A tryptophan on a β-strand stands out at this site on ribosomal RNA small subunit methyltransferase I from Ignavibacteriota, next to a short helix and a loop. The binder is a nanobody, numbered sequentially along its chain. All structures and binding effects described here are computed, and none has been tested experimentally.

Target sequence (possibly a single domain): MLYIAATPIGNLEDITLRTIRILKEADLILCEDTRVTGILLRHLEIPHKEFIVINAFNEAKNLDKIIERISGVQSAVLVSDAGTPGISDPGVRLVNAARKAGIEIAAIPGPSSVTAALSIAGIPTDSYLYEGFLPLKKGRQKKLTQLSEIESTIVLFESSHRIEKLLNELSQFMPDRLILVMRELTKKFEETWEGFPGELIAAFPSKISKGEFVVLIAKTGFRRSDELKVNLPE

Starting nanobody: DVQLQESGGGLVQAGGSLRLSCAASGSLYSMKAVGWWRQAPGKEREFVARIVDEDDTELADSVKGRFTISIDSAENTLALQMNRLKPEDTAVYYCFAFRRRAYWGQGTQVTVSS

A model of the two together, with the target as the first chain:
Amino acid sequence: MLYIAATPIGNLEDITLRTIRILKEADLILCEDTRVTGILLRHLEIPHKEFIVINAFNEAKNLDKIIERISGVQSAVLVSDAGTPGISDPGVRLVNAARKAGIEIAAIPGPSSVTAALSIAGIPTDSYLYEGFLPLKKGRQKKLTQLSEIESTIVLFESSHRIEKLLNELSQFMPDRLILVMRELTKKFEETWEGFPGELIAAFPSKISKGEFVVLIAKTGFRRSDELKVNLPE
Amino acid sequence: DVQLQESGGGLVQAGGSLRLSCAASGSLYSMKAVGWWRQAPGKEREFVARIVDEDDTELADSVKGRFTISIDSAENTLALQMNRLKPEDTAVYYCFAFRRRAYWGQGTQVTVSS
């Protein structure tokens, strides 16, 4: 049995009771970073577990061996460093291979930064495009051009080191889109800023701000003071 | 909701000085950012000066050494002291404040004659 278990995105109180039980019962834990997962297990008072590290290299090279290890135990649990595994993290190839091998797979629902951000944004969410992190260099400009043509809400992730660069790029490619920048979701100093890219740049501190960001690009034409505008052809 | 009202605009000769003031309906110290932007005829609105987190002050390169931004806590007003004015400084000047979202004033005209 392979469980796909969600973990907190910034607040340890967000872990589900079922995830705690499944982690306690696990014979094998697959994770991105054993230090991050180890800290979580220590907080939960769960004794040392056997770990397998899952990353892009390991999934490409050792997949068959990892599947054999999962098949050899009663319960294995895949976790990411934060949130739901297999969305923007390593693990998609592992789950695909586990399905091909006939391994029983179950999701343990829980925290997700995407759903947390969308649930508090108050923008159109009936359709959205999840992009996660943009390319760092090659293909970045092409991707930004493509995104400027997408009418629906867009979900991006960004780091504190690159958020100012992203805001400047958004001001160039989509100056009239309403943007929400959500800093430190679920954490003590959680903040949400909204505005057009130029307004957000004007308010952004010149000092490096710590934390991780979810960036929402609202549906084309949406304004906070409007009733929801649905620009659909009849 | 924060309301902003600019004052102190007018006509001045090149080399002269003006002091713009912005009255706010809420405490300026509670804002994440406060500042001044301007828009010259036929141009996009451009950054002039800002204060972020009460002490992180920045001025546009074109006005450094000539303009000073400050908050008068007693009056709860944002000020822009403009010295050695040039015809290129002619624009509508807007007060700006930000807390989770942006608030703008209606603008005040500054005209610098040669």

## Candidate 1

With p.Lys32Arg + p.Asp56Glu + p.Phe98Leu applied, predicted binding is greatly reduced. In the starting design, the binder's Lys32 (CDR1) lies against target Trp193 and Pro205, and Asp56 (CDR2) hydrogen-bonds to target Ser206. Phe98 (CDR3) meets a hydrophobic patch formed by the target's Trp193, Leu200 and Ala203. Leucine may cover that patch poorly, but the candidate cannot be placed reliably, so the cause is uncertain.

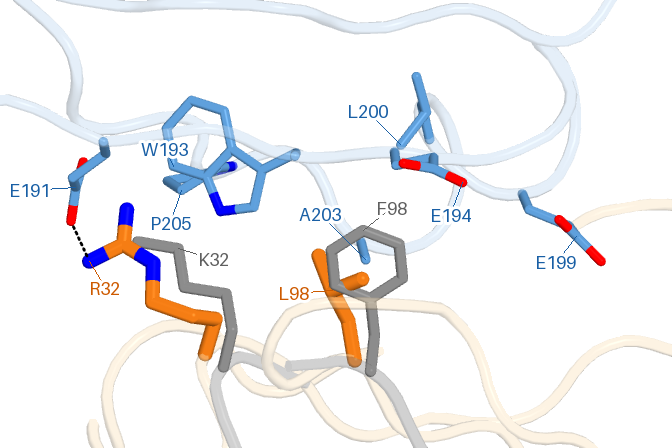
Swaps p.Phe98Leu and p.Lys32Arg near target Trp193, Leu200, Ala203 and Pro205, with old side chains gray, new ones orange and target residues blue. These views use one predicted model apiece and draw its polar contacts as dashes; the text follows the consensus of the predictions, so the two can differ.

## Candidate 2

The p.Asp56Glu + p.Thr57Ile + p.Ala102Pro variant is predicted to bind more strongly than the running best. The longer Glu56 keeps the hydrogen bonds to target Ser206 and adds packing against Pro205 and Ser206. Pro102, like alanine before it, touches target Glu199 and may stiffen CDR3, while position 57 stays off the interface. The credit cannot be divided, and all three swaps are carried forward.

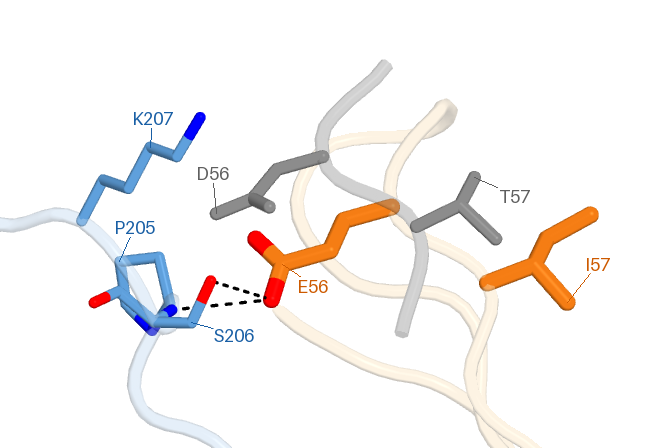
Swaps p.Asp56Glu and p.Thr57Ile with target Pro205, Ser206 and Lys207.

## Candidate 3

With p.Lys32Val + p.Val52Met + p.Glu56Leu introduced, predicted affinity falls sharply. All three original residues touch target Pro205, with Val52 doing so from CDR2. Leucine cannot reproduce the side-chain hydrogen bonding of Glu56, and valine has less reach toward target Trp193 than lysine. Either could matter, but no dependable complex emerges to distinguish them.

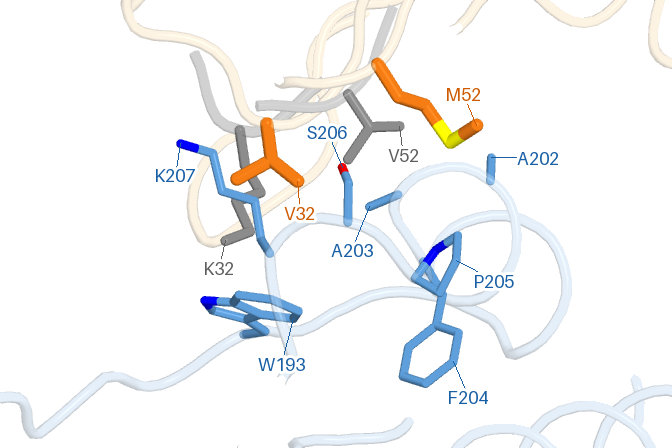
Swaps p.Val52Met and p.Lys32Val near target Trp193, Pro205 and Ser206.

## Candidate 4

For p.Ser30Ala + p.Arg100Gly, the computed binding call is essentially unchanged from the running best. Position 30 in CDR1 makes no lasting contact with either side chain. Arg100 in CDR3 pairs with target Glu194 through a backbone hydrogen bond, which needs no side chain and survives with glycine. Neither swap is kept.

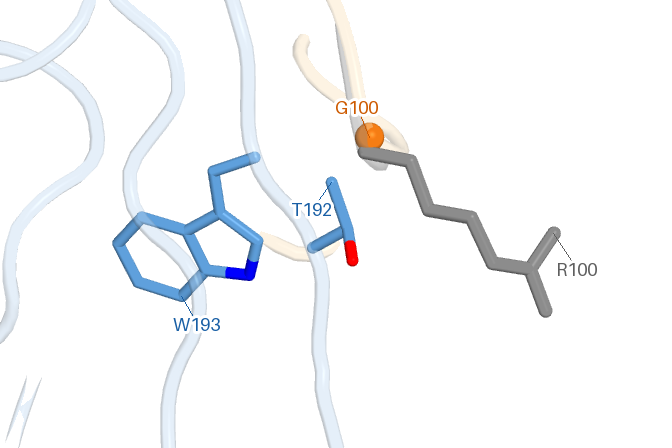
Swap p.Arg100Gly beside target Thr192 and Trp193.

## Candidate 5

The predicted outcome for p.Phe98Val + p.Arg100Ile, against the running best, is a large loss. Phe98 here spans target Trp193, Glu194, Leu200 and Ala203, a surface that valine is probably too small to cover. Branched Ile100 might also disturb the backbone pairing with Glu194, although the model is too uncertain to show either effect.

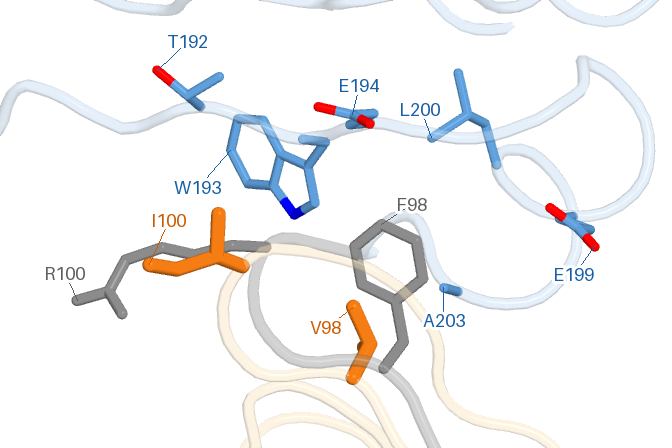
Swaps p.Phe98Val and p.Arg100Ile near target Trp193, Glu194, Leu200 and Ala203.

## Candidate 6

With p.Phe98Trp + p.Arg101Glu applied, binding is expected to be much weaker, and no reliable binding geometry is found. Tryptophan preserves aromatic character at 98 but may be too bulky. Arg101 in CDR3 only grazes target Glu194 and Glu227, yet reversing its charge near these acids could introduce repulsion.

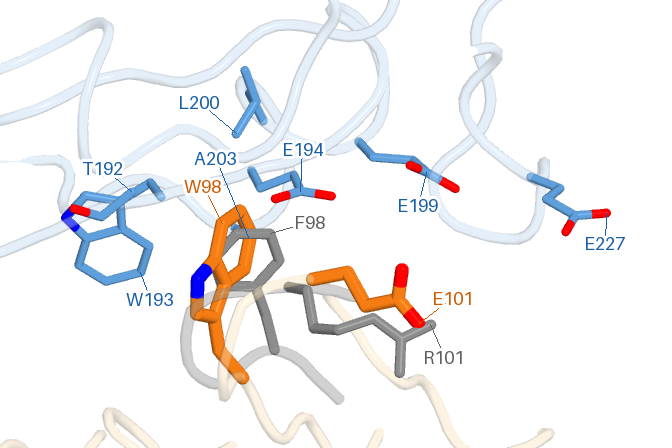
Swaps p.Phe98Trp and p.Arg101Glu near target Trp193, Glu194, Leu200 and Glu227.

## Candidate 7

The p.Arg50Tyr + p.Phe98Tyr + p.Pro102Met variant is predicted to bind far more weakly than the running best. Arg50 in CDR2 hydrogen-bonds to the backbone of target Ile201, Ala202 and Phe204, an arrangement tyrosine is unlikely to match. Tyr98 brings a hydroxyl to the hydrophobic patch, and Met102 replaces the rigid ring beside target Glu199. Without a trustworthy placement, these remain possible explanations.

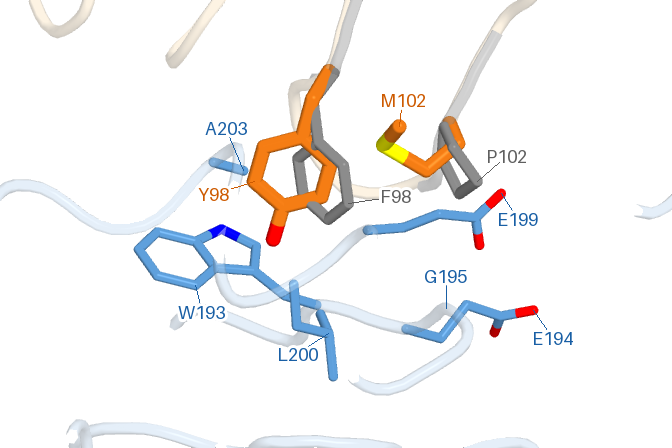
Swaps p.Phe98Tyr and p.Pro102Met laid onto the earlier design's pose, near target Trp193, Glu199, Leu200 and Ala203.

## Candidate 8

With p.Lys32Gln + p.Val52Leu + p.Glu54Asp introduced, modeled affinity rises. Gln32 gives up target Pro205 but stays against Trp193 and hydrogen-bonds to Glu191. The larger Leu52 extends from Pro205 to Ala203 and Ser206. In CDR2, Asp54 forms a hydrogen bond to target Ser206 that the longer glutamate did not.

Elsewhere, framework Phe47 replaces Trp37 against target Ala202, and Arg100 reaches target Glu191. Arg50 loses its bonds to Ile201 and Phe204, a cost the new contacts apparently outweigh. All three swaps join the running best.

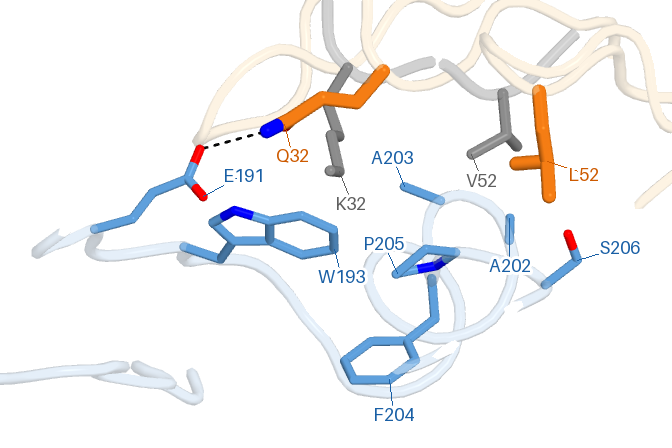
Swaps p.Val52Leu and p.Lys32Gln with target Glu191, Trp193, Ala203, Pro205 and Ser206.

## Candidate 9

For p.Phe96Lys + p.Phe98Lys, the computed binding call is greatly weakened, with no credible complex. Phe96 in CDR3 rests against target Glu199 and Ala202, next to Phe98 on its patch. Replacing both rings with flexible, charged chains probably removes the hydrophobic core of the interface, and the nearby target glutamate does not appear to compensate.

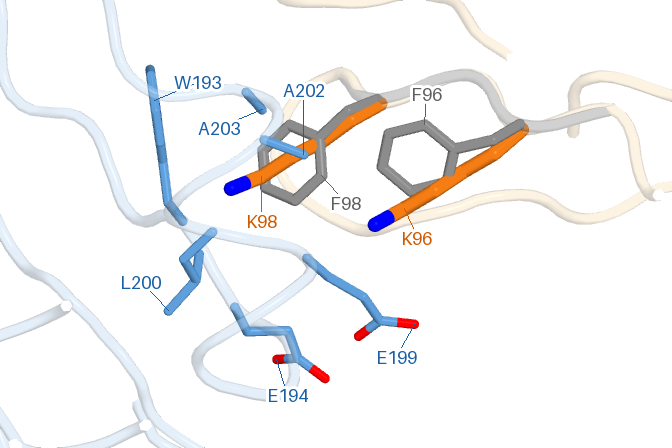
Swaps p.Phe98Lys and p.Phe96Lys laid onto the earlier design's pose, near target Trp193, Glu199, Leu200 and Ala202.

## Candidate 10

The predicted outcome for p.Ser30Ala + p.Arg99Lys is a gain over the running best. Neither position 30 nor position 99 in CDR3 engages the target consistently, before or after, so the contacts do not explain the result. Both swaps are carried forward.

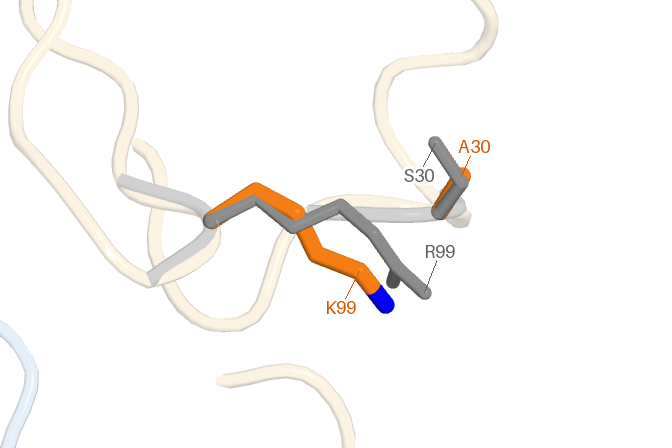
Swaps p.Ser30Ala and p.Arg99Lys, with no target residue close enough to be drawn.

## Candidate 11

With p.Tyr29Leu + p.Arg100Gly applied, binding is predicted to be reduced. Position 29 in CDR1 remains off the interface. Gly100 keeps the backbone bond to target Glu194 but loses arginine's packing against Glu191, a contact absent when candidate 4 was tried. Binder Phe47 also leaves target Ala202, and Leu52 leaves Ser206, although Glu56 gains a hydrogen bond to that serine. The lost packing may together account for the decline.

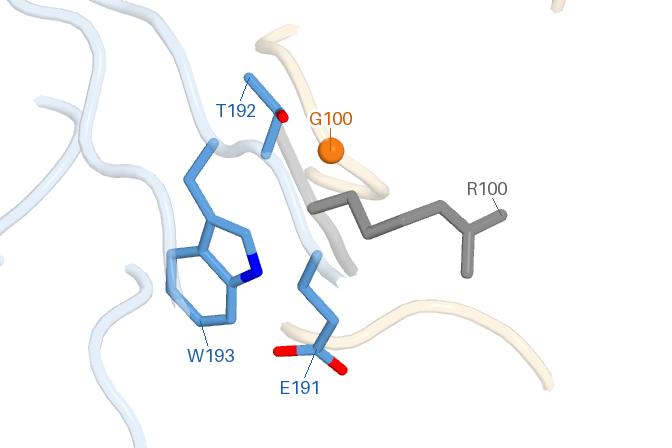
Swap p.Arg100Gly near target Glu191, Thr192 and Trp193.

## Candidate 12

The p.Glu58Lys + p.Arg100Gly variant has predicted binding on par with the running best. Position 58 in CDR2 has no persistent target contact with either charge. Gly100 again keeps the bond to target Glu194 and loses Glu191, so that loss is either modest or offset by Lys58. The running best stands.

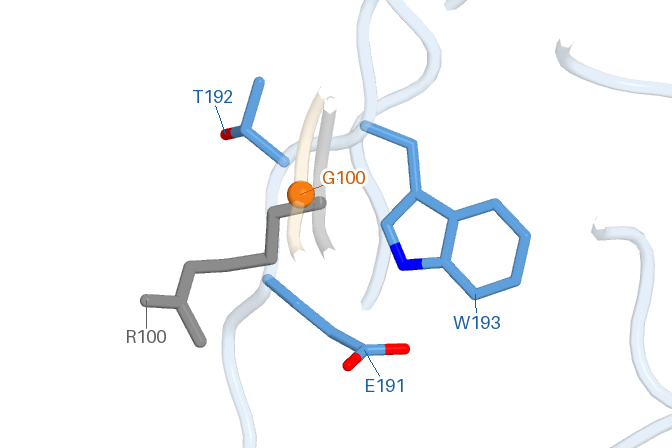
Swap p.Arg100Gly with target Glu191, Thr192 and Trp193.

## Candidate 13

With p.Tyr29Leu + p.Glu58Lys introduced, predicted affinity rises, and both swaps are kept. Neither new residue holds a contact with the target, so any benefit seems indirect. Each was just paired with Gly100 without a gain, which suggests that the Arg100 side chain is useful in this background.

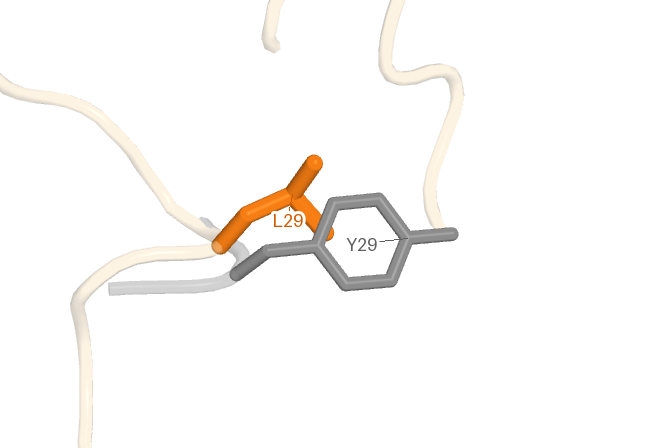
Swap p.Tyr29Leu, with no target residue near enough to be shown.

## Candidate 14

For p.Gln32Met + p.Asp54Gly + p.Pro102Ala, the computed binding call is much weaker than the running best. Met32 still lies against target Trp193 but drops the hydrogen bond to Glu191, and Gly54 loses the one to Ser206. Ala102 retains contact with target Glu199. A salt bridge between binder Arg100 and target Glu191, present in the running best, also disappears, as does the Phe47 contact with Ala202. The loss of polar anchors at both ends of the site is a plausible cause.

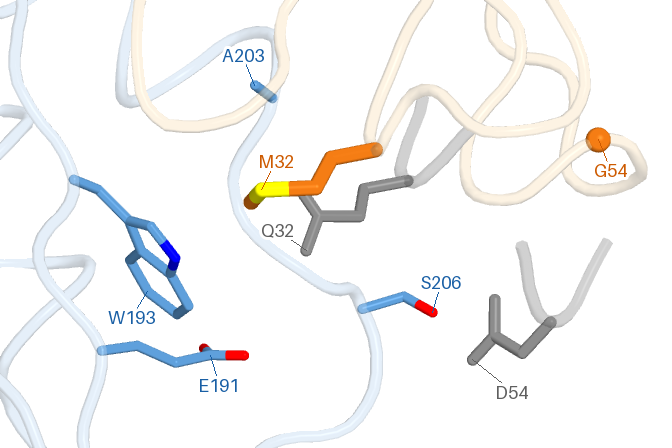
Swaps p.Gln32Met and p.Asp54Gly near target Glu191, Trp193 and Ser206.

## Candidate 15

The predicted outcome for p.Asp54Glu + p.Phe96Thr + p.Phe98Trp is a large loss against the running best. Glu54 misses target Ser206, and the small Thr96 no longer reaches Glu199. Trp98 keeps the hydrophobic patch and spreads onto target Glu194 and Glu199.

Neighboring contacts shift as well. Binder Ala33 moves from target Ala203 to Trp193, Trp37 moves from Gly198 to Glu199, Leu52 leaves Ala203, and Gln32 gains a bond to the Thr192 backbone. The larger ring may displace the binder, so touching more of the target need not mean a better fit.

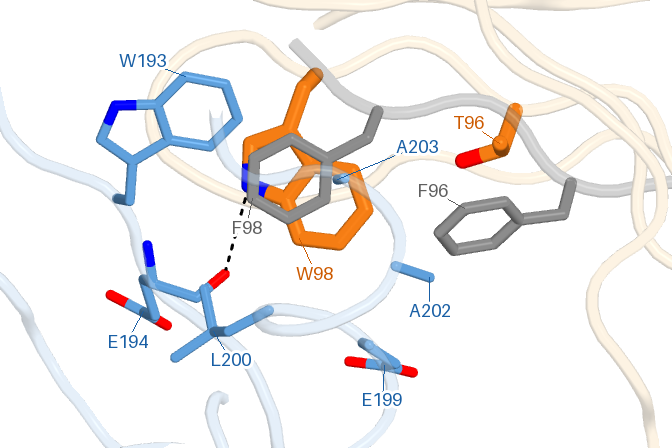
Swaps p.Phe98Trp and p.Phe96Thr near target Trp193, Glu199, Leu200 and Ala203.

## Candidate 16

With p.Gln32Asp + p.Asp54Lys + p.Glu56Ser applied, predicted binding is greatly reduced. Asp32 only brushes target Trp193 and Ala203 and loses the bond to Glu191, which probably repels it. Neither Lys54 nor Ser56 holds target Ser206. Binder Leu52 also leaves Pro205, and the Arg100 salt bridge to Glu191 breaks. As in candidate 14, both polar ends of the interface deteriorate.

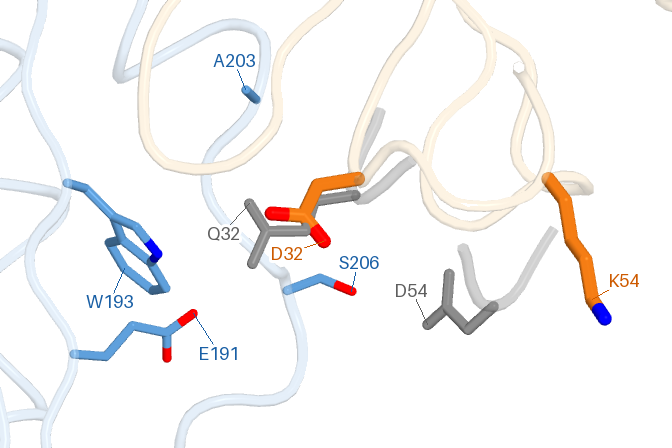
Swaps p.Gln32Asp and p.Asp54Lys near target Glu191, Trp193, Ala203 and Ser206.

## What the predictions favor

The overall best is candidate 13, which accumulates the swaps of candidates 2, 8, 10 and 13. It has a confidently modeled interface and is predicted to bind far better than the starting design.

Final nanobody: DVQLQESGGGLVQAGGSLRLSCAASGSLLAMQAVGWWRQAPGKEREFVARILDDDEIKLADSVKGRFTISIDSAENTLALQMNRLKPEDTAVYYCFAFKRRPYWGQGTQVTVSS

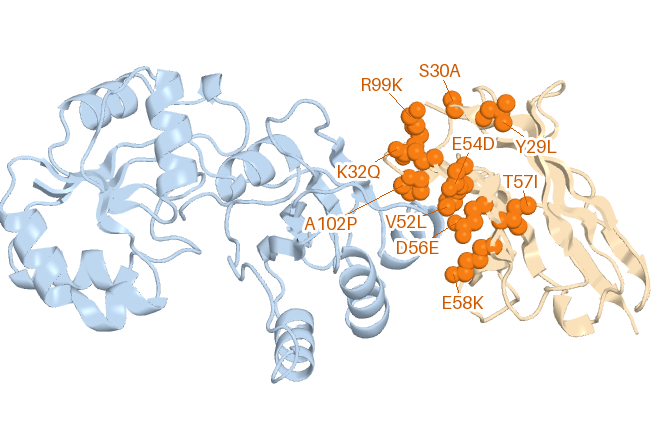
The final complex, with the target pale blue, the binder pale orange and side chains that differ from the start as orange spheres.

The predictions favor a hydrophobic center with polar anchors on either side. At the center, binder Phe98 covers target Trp193, Leu200 and Ala203. Every candidate replacing it fares much worse, although each also carries other swaps. Along the target helix, binder Phe96, Pro102 and Trp104 meet Glu199, with Trp104 hydrogen-bonding to it, while Phe47 and Arg50 hold Ala202.

On the strand side, the favored residues are a neutral hydrogen-bonding glutamine at binder position 32 and an arginine at 100. Both engage target Glu191, and the backbone at 100 pairs with Glu194. On the loop side, the models favor a medium-sized hydrophobic leucine at 52 over target Pro205, with a short aspartate at 54 and a longer glutamate at 56 bonding to Ser206.

The changes to avoid are smaller, bulkier or charged replacements for Phe98, loss of the ring at 96, added negative charge near the target's glutamates, and removal of the bonds to Glu191 and Ser206. Swaps away from the interface can also improve predicted binding, for reasons the contacts do not reveal.